Interviewer: What surface does this nanobody cover on its target, an MvdC/MvdD family ATP grasp protein from Streptomyces?

The target: MARTVLVVTALEDVTADWVIAALNERGVTVVRVDPADVGPRLSFGFRIGADAPAWSGLLRTESRDVELGEVGAVYHRRPTPFRDRFARLPRQQRDFAAVEARHGLGGVLNDLRSAVYVNRPAAVARAEFKPGQLRRFAELGLRIPATLVTNDLVAARDFAARHPSVVCKTFRGLPPGEDGRAGAIWTQRVHSDDSTTRSR

The starting binder, numbered sequentially: QVQLVESGGGLVQPGGSLRLSCAASGFSLRDLGMSWVRQAPGEGFEWVSSISYRGRTRDGDSAKGRFTTSRDDAKNTLYLQMSNLQPEDTGVYYCATGGPGRSAKGYFSWGQGTQVTVSS

A model of the two together, with the target as the first chain:
């Protein structure tokens, strides 16, 4: 079915170049990404909900886009730490943005159920990341709210337009002065008594 | 099959310019780092410059300020624009797959080379 290989590594990686050259020779579709490029060079809109109990959506890079459903394998190497992406921010803001990117973008990319993972860091605490928890709950038949993980304002507006009310509960008060490209989680409001208020 | 073919070399006077090309066939350059390497007569290989899969370049000491590396993934081609050439730039220029480095250990596919000769 899907034959795209997602190669997760830093901008310069000779071993990755070797592997990608071999895959390209075999006609295998490759998308190479450093998740630390989150922001202008890397945007995403990942969604999950009761009707689709697996993460789906689009990862957009400068060179090409990939649908998560098309990813058959993930080859993990040595991506740039998220802290280095945000190194020009004051330390508290840097640490905050790095954690949010790791849990959002990182959490989804480490939870692709139809993909074979190669060199995945041992015991990546996917149970510690909210995207993996949501997917696991949905697989067990538990009701989860419709959820979007994105750093793209257009995707967020589209999600808000399709749902009666939404909250952004994520990434802790979206970093001021940062372009918001670290990502956020948008979810359908599900509070029973306190959620009689509607937006829209 | 899998090939890298350099072209654009030739004889040029000191101070002149040349544009080298490296066409790949049998595989795609997409998502690969690429490098230019040269070998002067009787010398070992010298790293000239590298370009990441997204276009970020790094230049060796001999290339700084004079050479510009670029890529066109749609044409599956790597370029080296050389200016202000001097006799010490004479040699065979190769393109290679692989990231930046000062040794040949980081390169794993090479073209046949194109001769650049700078003389008055």
């Amino acid at each position: 079915m899907a034959r795209t290989v997602l190669v997760v590594t830093a901008l310069e990686d000779v071993t990755a170049d070797w592997v990608i050259a071999a895959l390209n020779e075999r006609g295998v579709t490759v998308v190479r990404v450093d998740p630390a490029d989150v922001g202008p060079r890397l945007s995403f809109g990942f969604r999950i909900g009761a009707d689709a109990p697996a993460w789906s959506g689009l990862l957009r890079t400068e060179s090409r886009d990939v649908e998560l459903g098309e990813v058959g394998a993930v080859y993990h190497r040595r991506p740039t730490p998220f802290r280095d992406r945000f190194a020009r921010l004051p330390r508290q803001q840097r640490d905050f943005a790095a954690v949010e990117a790791r849990h959002g973008l990182g959490g989804v990319l480490n939870d692709l159920r139809s993909a074979v993972y190669v060199n995945r860091p041992a015991a990546v605490a996917r149970a510690e990341f909210k995207p993996g928890q949501l997917r696991r709950f949905a697989e067990l038949g538990l009701r989860i709210p419709a959820t979007l993980v994105t750093n793209d304002l257009v995707a967020a507006r589209d999600f808000a337009a399709r749902h009666p009310s939404v909250v952004c509960k994520t990434f802790r008060g979206l970093p001021p002065g940062e372009d918001g490209r670290a990502g956020a989680i948008w979810t359908q409001r599900v509070h029973s008594d306190d959620s009689t208020t509607r937006s829209r | 099959q899998v090939q890298l073919v350099e072209s654009g070399g030739g004889l040029v006077q000191p101070g002149g310019s040349l544009r080298l090309s490296c066409a790949a066939s049998g595989f795609s350059l997409r998502d690969l780092g690429m490098s230019w390497v040269r070998q002067a007569p009787g010398e070992g290989f010298e790293w000239v410059s590298s370009i990441s899969y997204r276009g970020r370049t790094r230049d060796g000491d001999s290339a700084k300020g004079r050479f510009t590396t670029s890529r066109d993934d749609a044409k599956n081609t790597l370029y080296l624009q050389m200016s202000n050439l001097q006799p010490e730039d004479t040699g065979v220029y190769y393109c290679a797959t692989g990231g930046p480095g000062r040794s040949a250990k980081g390169y794993f596919s090479w073209g046949q080379g194109t001769q650049v000769t700078v003389s008055s």

Designer: Mostly a helix, where the target's V14, W18, I20 and A21 mix with polar D17, N24 and E25. Beside it lie L11, E12, the strand residue R32 and a loop carrying S63 and R64. All structures and binding changes here come from computation, not laboratory measurement.

Interviewer: Categorise D31W, in the binder's CDR1: affinity-enhancing, reducing or neutral?

Designer: Predicted to be affinity-reducing. Aspartate sits against the target's I20 and R32, with a backbone hydrogen bond to R32. Tryptophan leaves no reliable pose, so this spot may need something short.

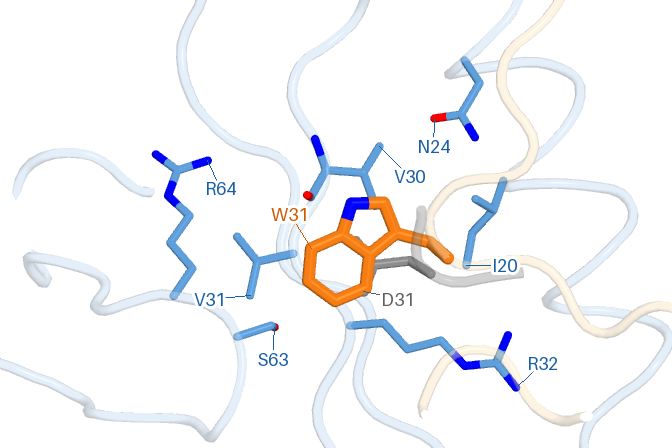
D31W near target I20 and R32, with the old side chain gray, the new one orange and target residues blue. Each close-up shows one of several predicted models, with close polar atoms joined by dashes; the description keeps to bonds found in a majority of the models.

Interviewer: What's the verdict on F27R, also in CDR1?

Designer: Unfavourable, with weaker predicted binding. The ring rests against the target's E25. Arginine could in principle pair with that acid, but the mutant's placement becomes uncertain.

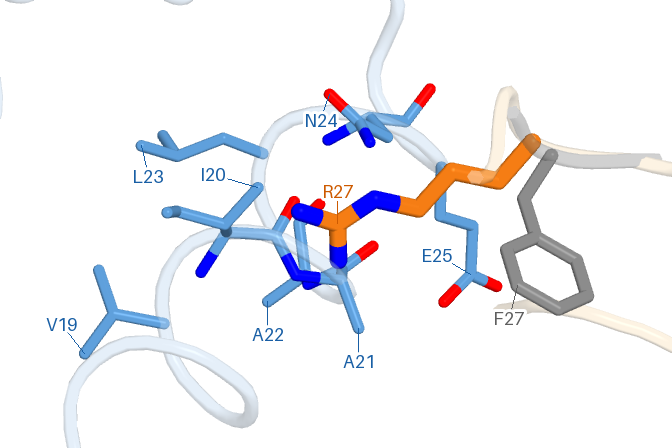
F27R overlaid on the template's pose, near target A21 and E25.

Interviewer: Does R58I, in CDR2, favour binding or disfavour it?

Designer: Disfavours it, in the prediction. Isoleucine cannot keep arginine's salt bridge to the target's E12, which may be why no convincing complex emerges.

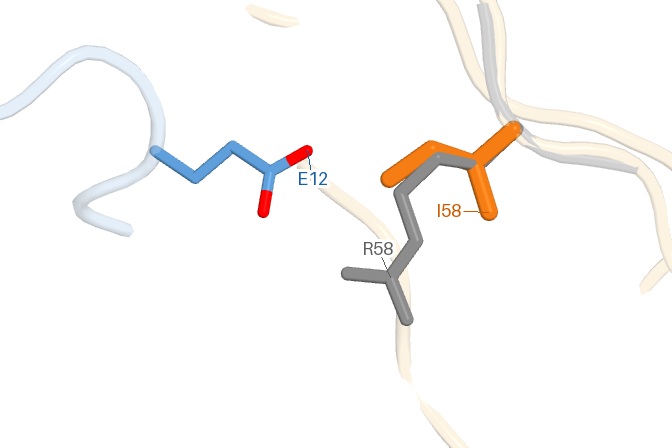
R58I overlaid on the template's pose, beside target E12.

Interviewer: Does L32I, in CDR1, render the binder less effective?

Designer: No, it is predicted to be far more effective. Both side chains touch the target's D17, I20 and A21, so the contacts don't explain the gain. Perhaps branching nearer the backbone fits the helix better. This mutant becomes the template, the best design so far, on which further replacements are made.

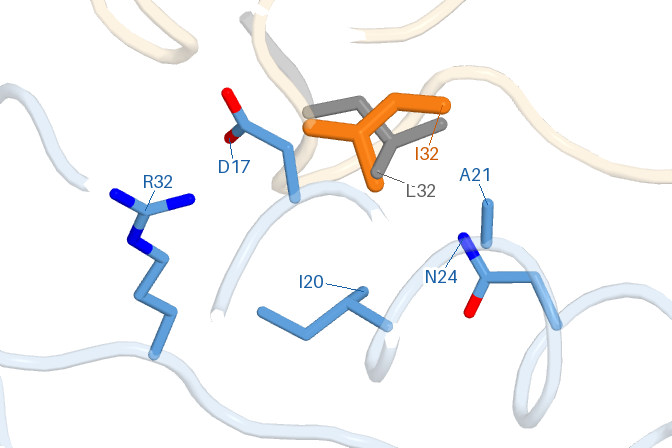
L32I beside target D17, I20 and A21.

Interviewer: How would you categorise D31E+F108Y, spanning CDR1 and CDR3?

Designer: Strongly affinity-reducing, as modelled. D31 lies against the target's I20 and R32, and F108 against its W18. With a longer acid and an added hydroxyl, no dependable pose remains. This mutant alone cannot apportion blame.

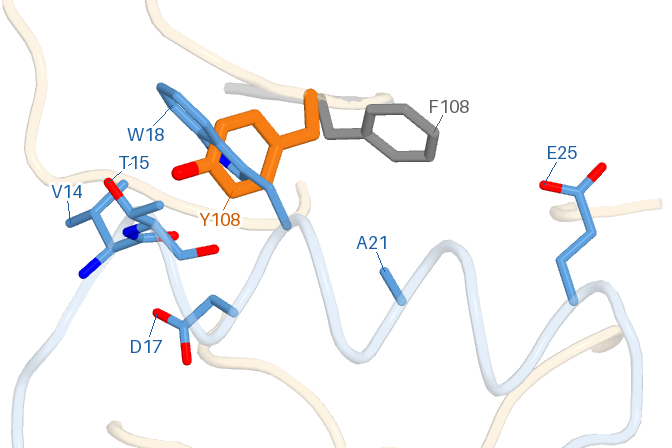
F108Y overlaid on the template's pose, near target D17, W18 and A21.

Interviewer: Your verdict on F27Q+S28D, in CDR1?

Designer: Very unfavourable, with much weaker binding expected. F27 touches the target's E25, and S28 makes a backbone hydrogen bond to its N24. The mutant drops a ring and brings an acid near E25. Either might explain its unsettled pose.

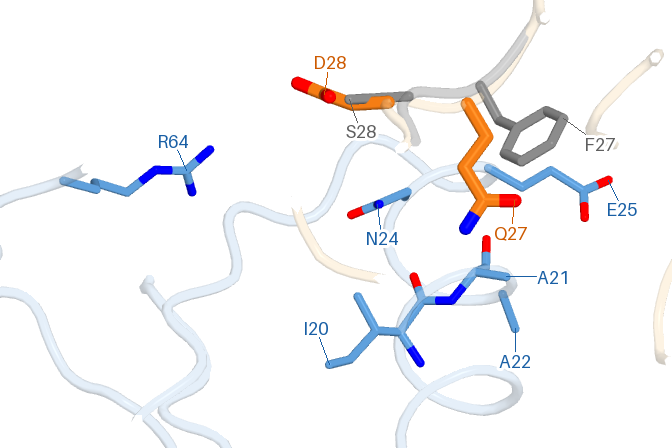
F27Q+S28D overlaid on the template's pose, near target N24 and E25.

Interviewer: Does P100Y, in CDR3, help or hinder binding?

Designer: It's predicted to help. Proline only grazes the target's V14, whereas tyrosine lies against E12 and V14 and hydrogen-bonds to D17. A ring with a polar tip seems to suit that mixed patch, although the binder's G99 loses its backbone bond to D17. The template now carries L32I+P100Y.

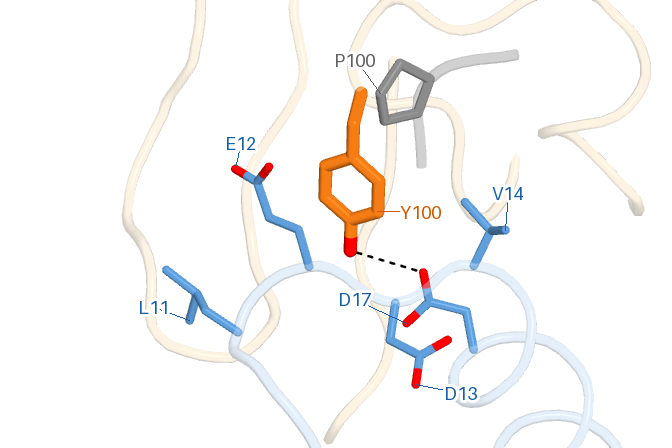
P100Y beside target E12, V14 and D17.

Interviewer: Does Y100W make the binder less effective?

Designer: Yes, far less, by prediction. Tryptophan only brushes the target's V14, giving up tyrosine's E12 contact and D17 hydrogen bond. Ring shape and the hydroxyl probably count for more than bulk.

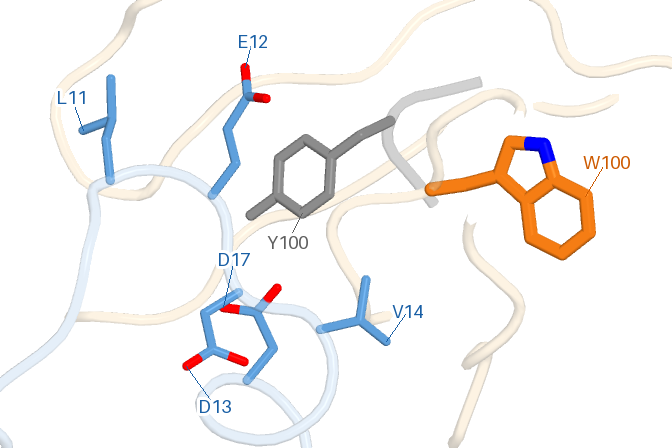
Y100W near target E12, V14 and D17.

Interviewer: Which category fits F27Q+F108L?

Designer: Sharply affinity-reducing, as computed. Position 27 trades the target's A21 and E25 for N24. Position 108 keeps W18 but loses D17 and A21. The binder's V2 and R30 also lose contacts with the helix. Either replacement could be responsible.

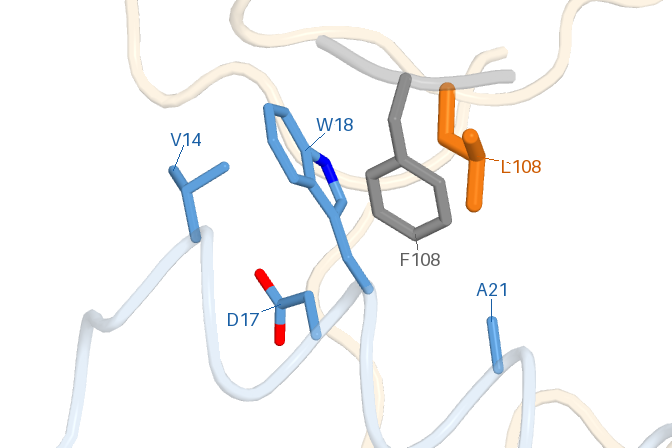
F108L near target D17, W18 and A21.

Interviewer: What's the verdict on S28N, in CDR1?

Designer: Unfavourable: predicted binding weakens. Asparagine keeps the backbone bond to the target's N24 but loses serine's snug contact with it, suggesting a smaller side chain fits better.

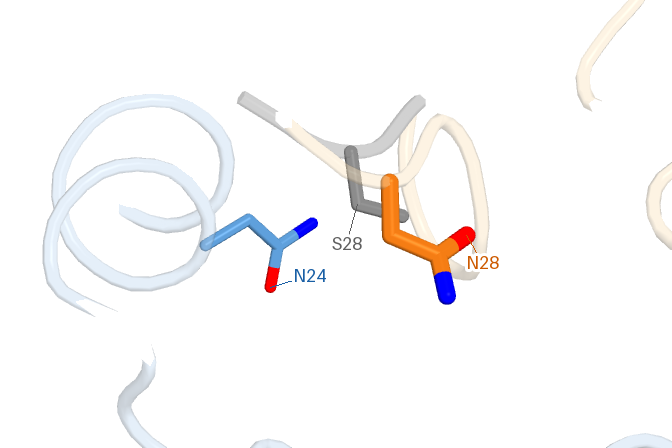
S28N beside target N24.

Interviewer: Does S52L, in CDR2, favour binding or disfavour it?

Designer: The prediction strongly disfavours it. Serine touches the target's L11. Leucine reaches E12 as well, but the binder's R56 loses L11. The added bulk may crowd its neighbour and put a greasy group against an acid.

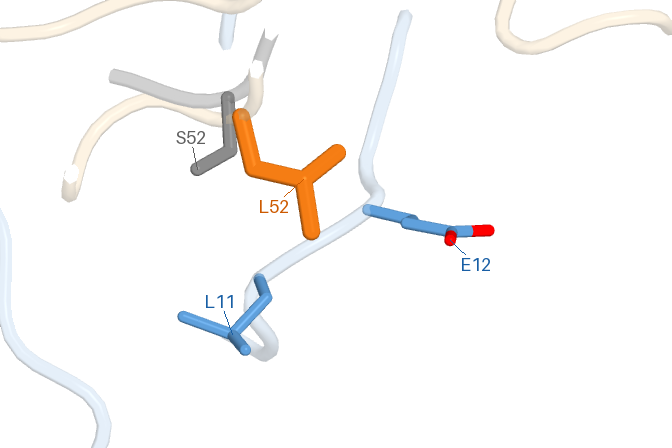
S52L beside target L11 and E12.

Interviewer: Does F108L alone leave the binder less effective?

Designer: No, about equally effective in the model, so the template stays. Leucine keeps the target's W18 while releasing D17 and A21, and the binder's D31 gains a salt bridge to target R64. The ring seems dispensable, which points to F27Q as the likely problem in F27Q+F108L.

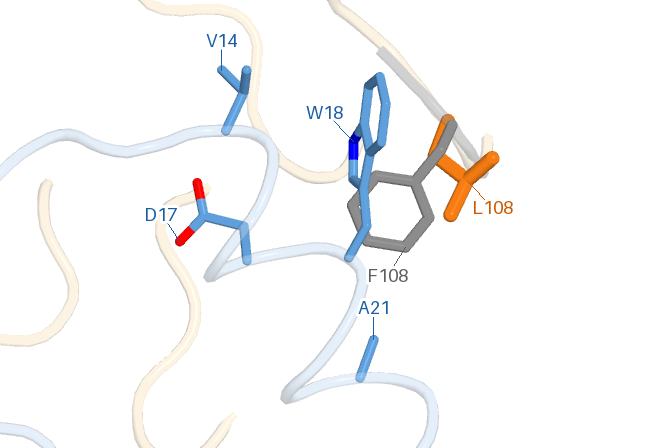
F108L near target V14, D17, W18 and A21.

Interviewer: Categorise G98W, in CDR3.

Designer: Heavily affinity-reducing, the prediction says. Glycine just skims the target's V14 and D17, and with tryptophan the binder finds no clear seat. There may be no room, or the loop may need glycine's flexibility.

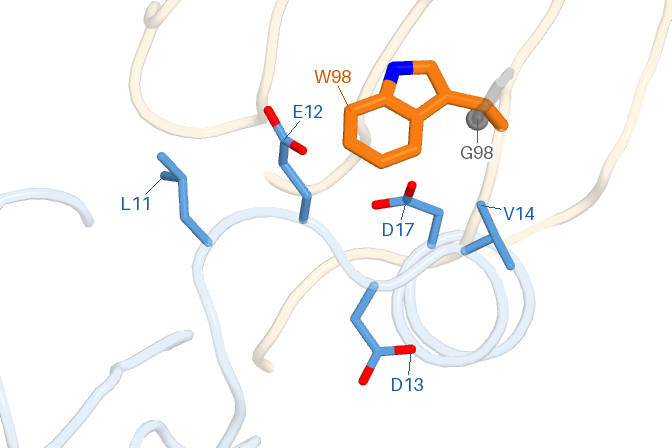
G98W overlaid on the template's pose, near target V14 and D17.

Interviewer: And the verdict on S28R?

Designer: Unfavourable, with weaker binding expected. Arginine keeps the backbone bond to the target's N24, loses the close fit, and brings positive charge near its R64. The binder's R30 also loses hydrogen bonds to target N24 and S63. Again, serine's small size seems useful.

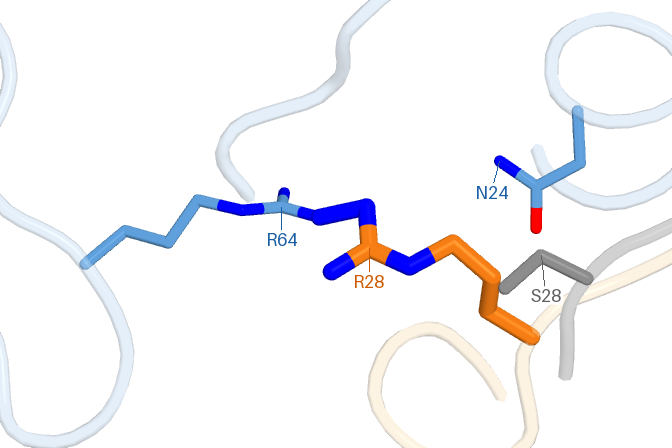
S28R near target N24 and R64.

Interviewer: Is D31E by itself good or bad for binding?

Designer: Very bad, as predicted. In this template, aspartate hydrogen-bonds to the target's S63 besides meeting I20 and R32. Glutamate has the same charge, yet yields no trustworthy pose, so length probably matters. This replacement could by itself account for the D31E+F108Y result.

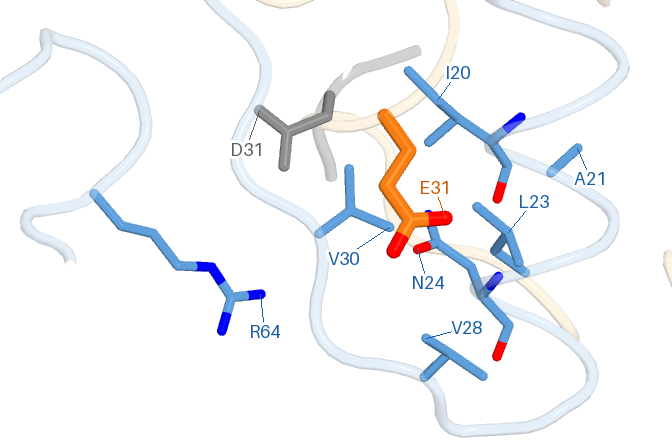
D31E overlaid on the template's pose, near target I20, N24 and R64.

Interviewer: Does G101Y+F108P, in CDR3, render the binder less effective?

Designer: No, it's modelled as more effective. Glycine has no steady contact, but Y101 settles against the target's V14 and W18, while P108 keeps only W18. The binder's T97 and G99 gain backbone bonds to target W18 and D17 respectively, though its Y100 slips off E12 and V14, and its D31 off I20. Covering that nonpolar patch plausibly helps, but neither replacement can claim the credit alone. Both join the template.

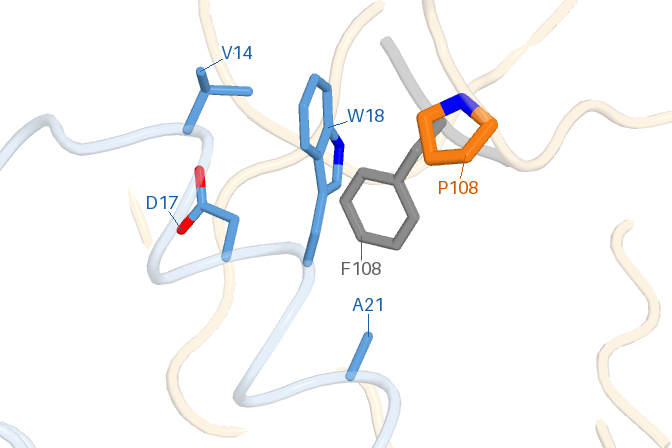
F108P near target V14, D17, W18 and A21.

Interviewer: How do you categorise G99V, in CDR3?

Designer: Affinity-reducing, by prediction. Valine keeps the backbone bond to the target's D17 and adds contacts with E12 and V14, so the contacts don't explain the loss. It may strain a loop shape that glycine permits.

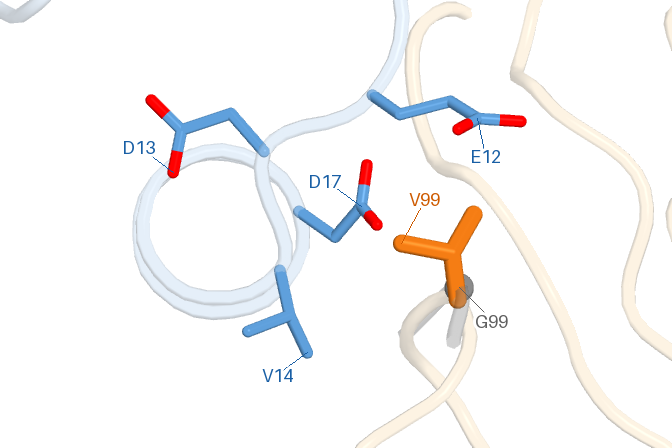
G99V beside target E12, V14 and D17.

Interviewer: Which design comes out best?

Designer: L32I+P100Y+G101Y+F108P, which has a confidently modelled interface and is predicted to bind far better than the starting binder.

Its sequence: QVQLVESGGGLVQPGGSLRLSCAASGFSLRDIGMSWVRQAPGEGFEWVSSISYRGRTRDGDSAKGRFTTSRDDAKNTLYLQMSNLQPEDTGVYYCATGGYYRSAKGYPSWGQGTQVTVSS

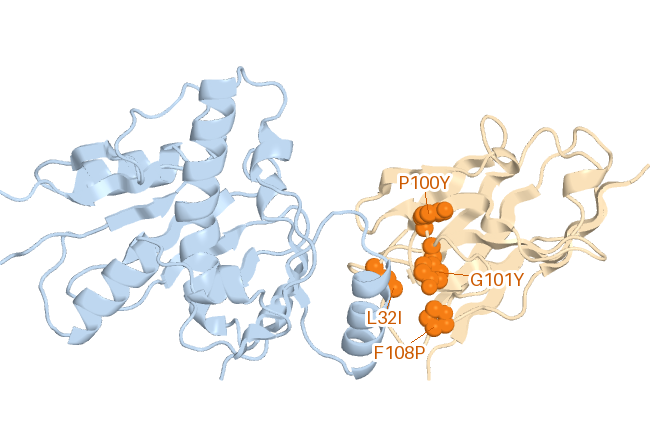
The final complex, with the target pale blue, the binder pale orange and side chains changed from the start as orange spheres.

Interviewer: So what does this target want from a binder?

Designer: Along the helix, the predictions favour isoleucine at binder position 32, facing the target's D17, I20 and A21, and phenylalanine at 27, against E25. In CDR3 they favour tyrosine at 100, and Y101 together with P108 over the target's V14 and W18. Position 108 also tolerates leucine.

They favour keeping the binder's R58 opposite target E12, and short side chains where the fit looks close: S28 by target N24, D31 by target R32 and S52 by target L11, along with glycines at 98 and 99. Avoid enlarging those residues, putting tryptophan at 100, or trading the ring at 27 for a polar chain. Extra contacts alone don't ensure better predicted binding.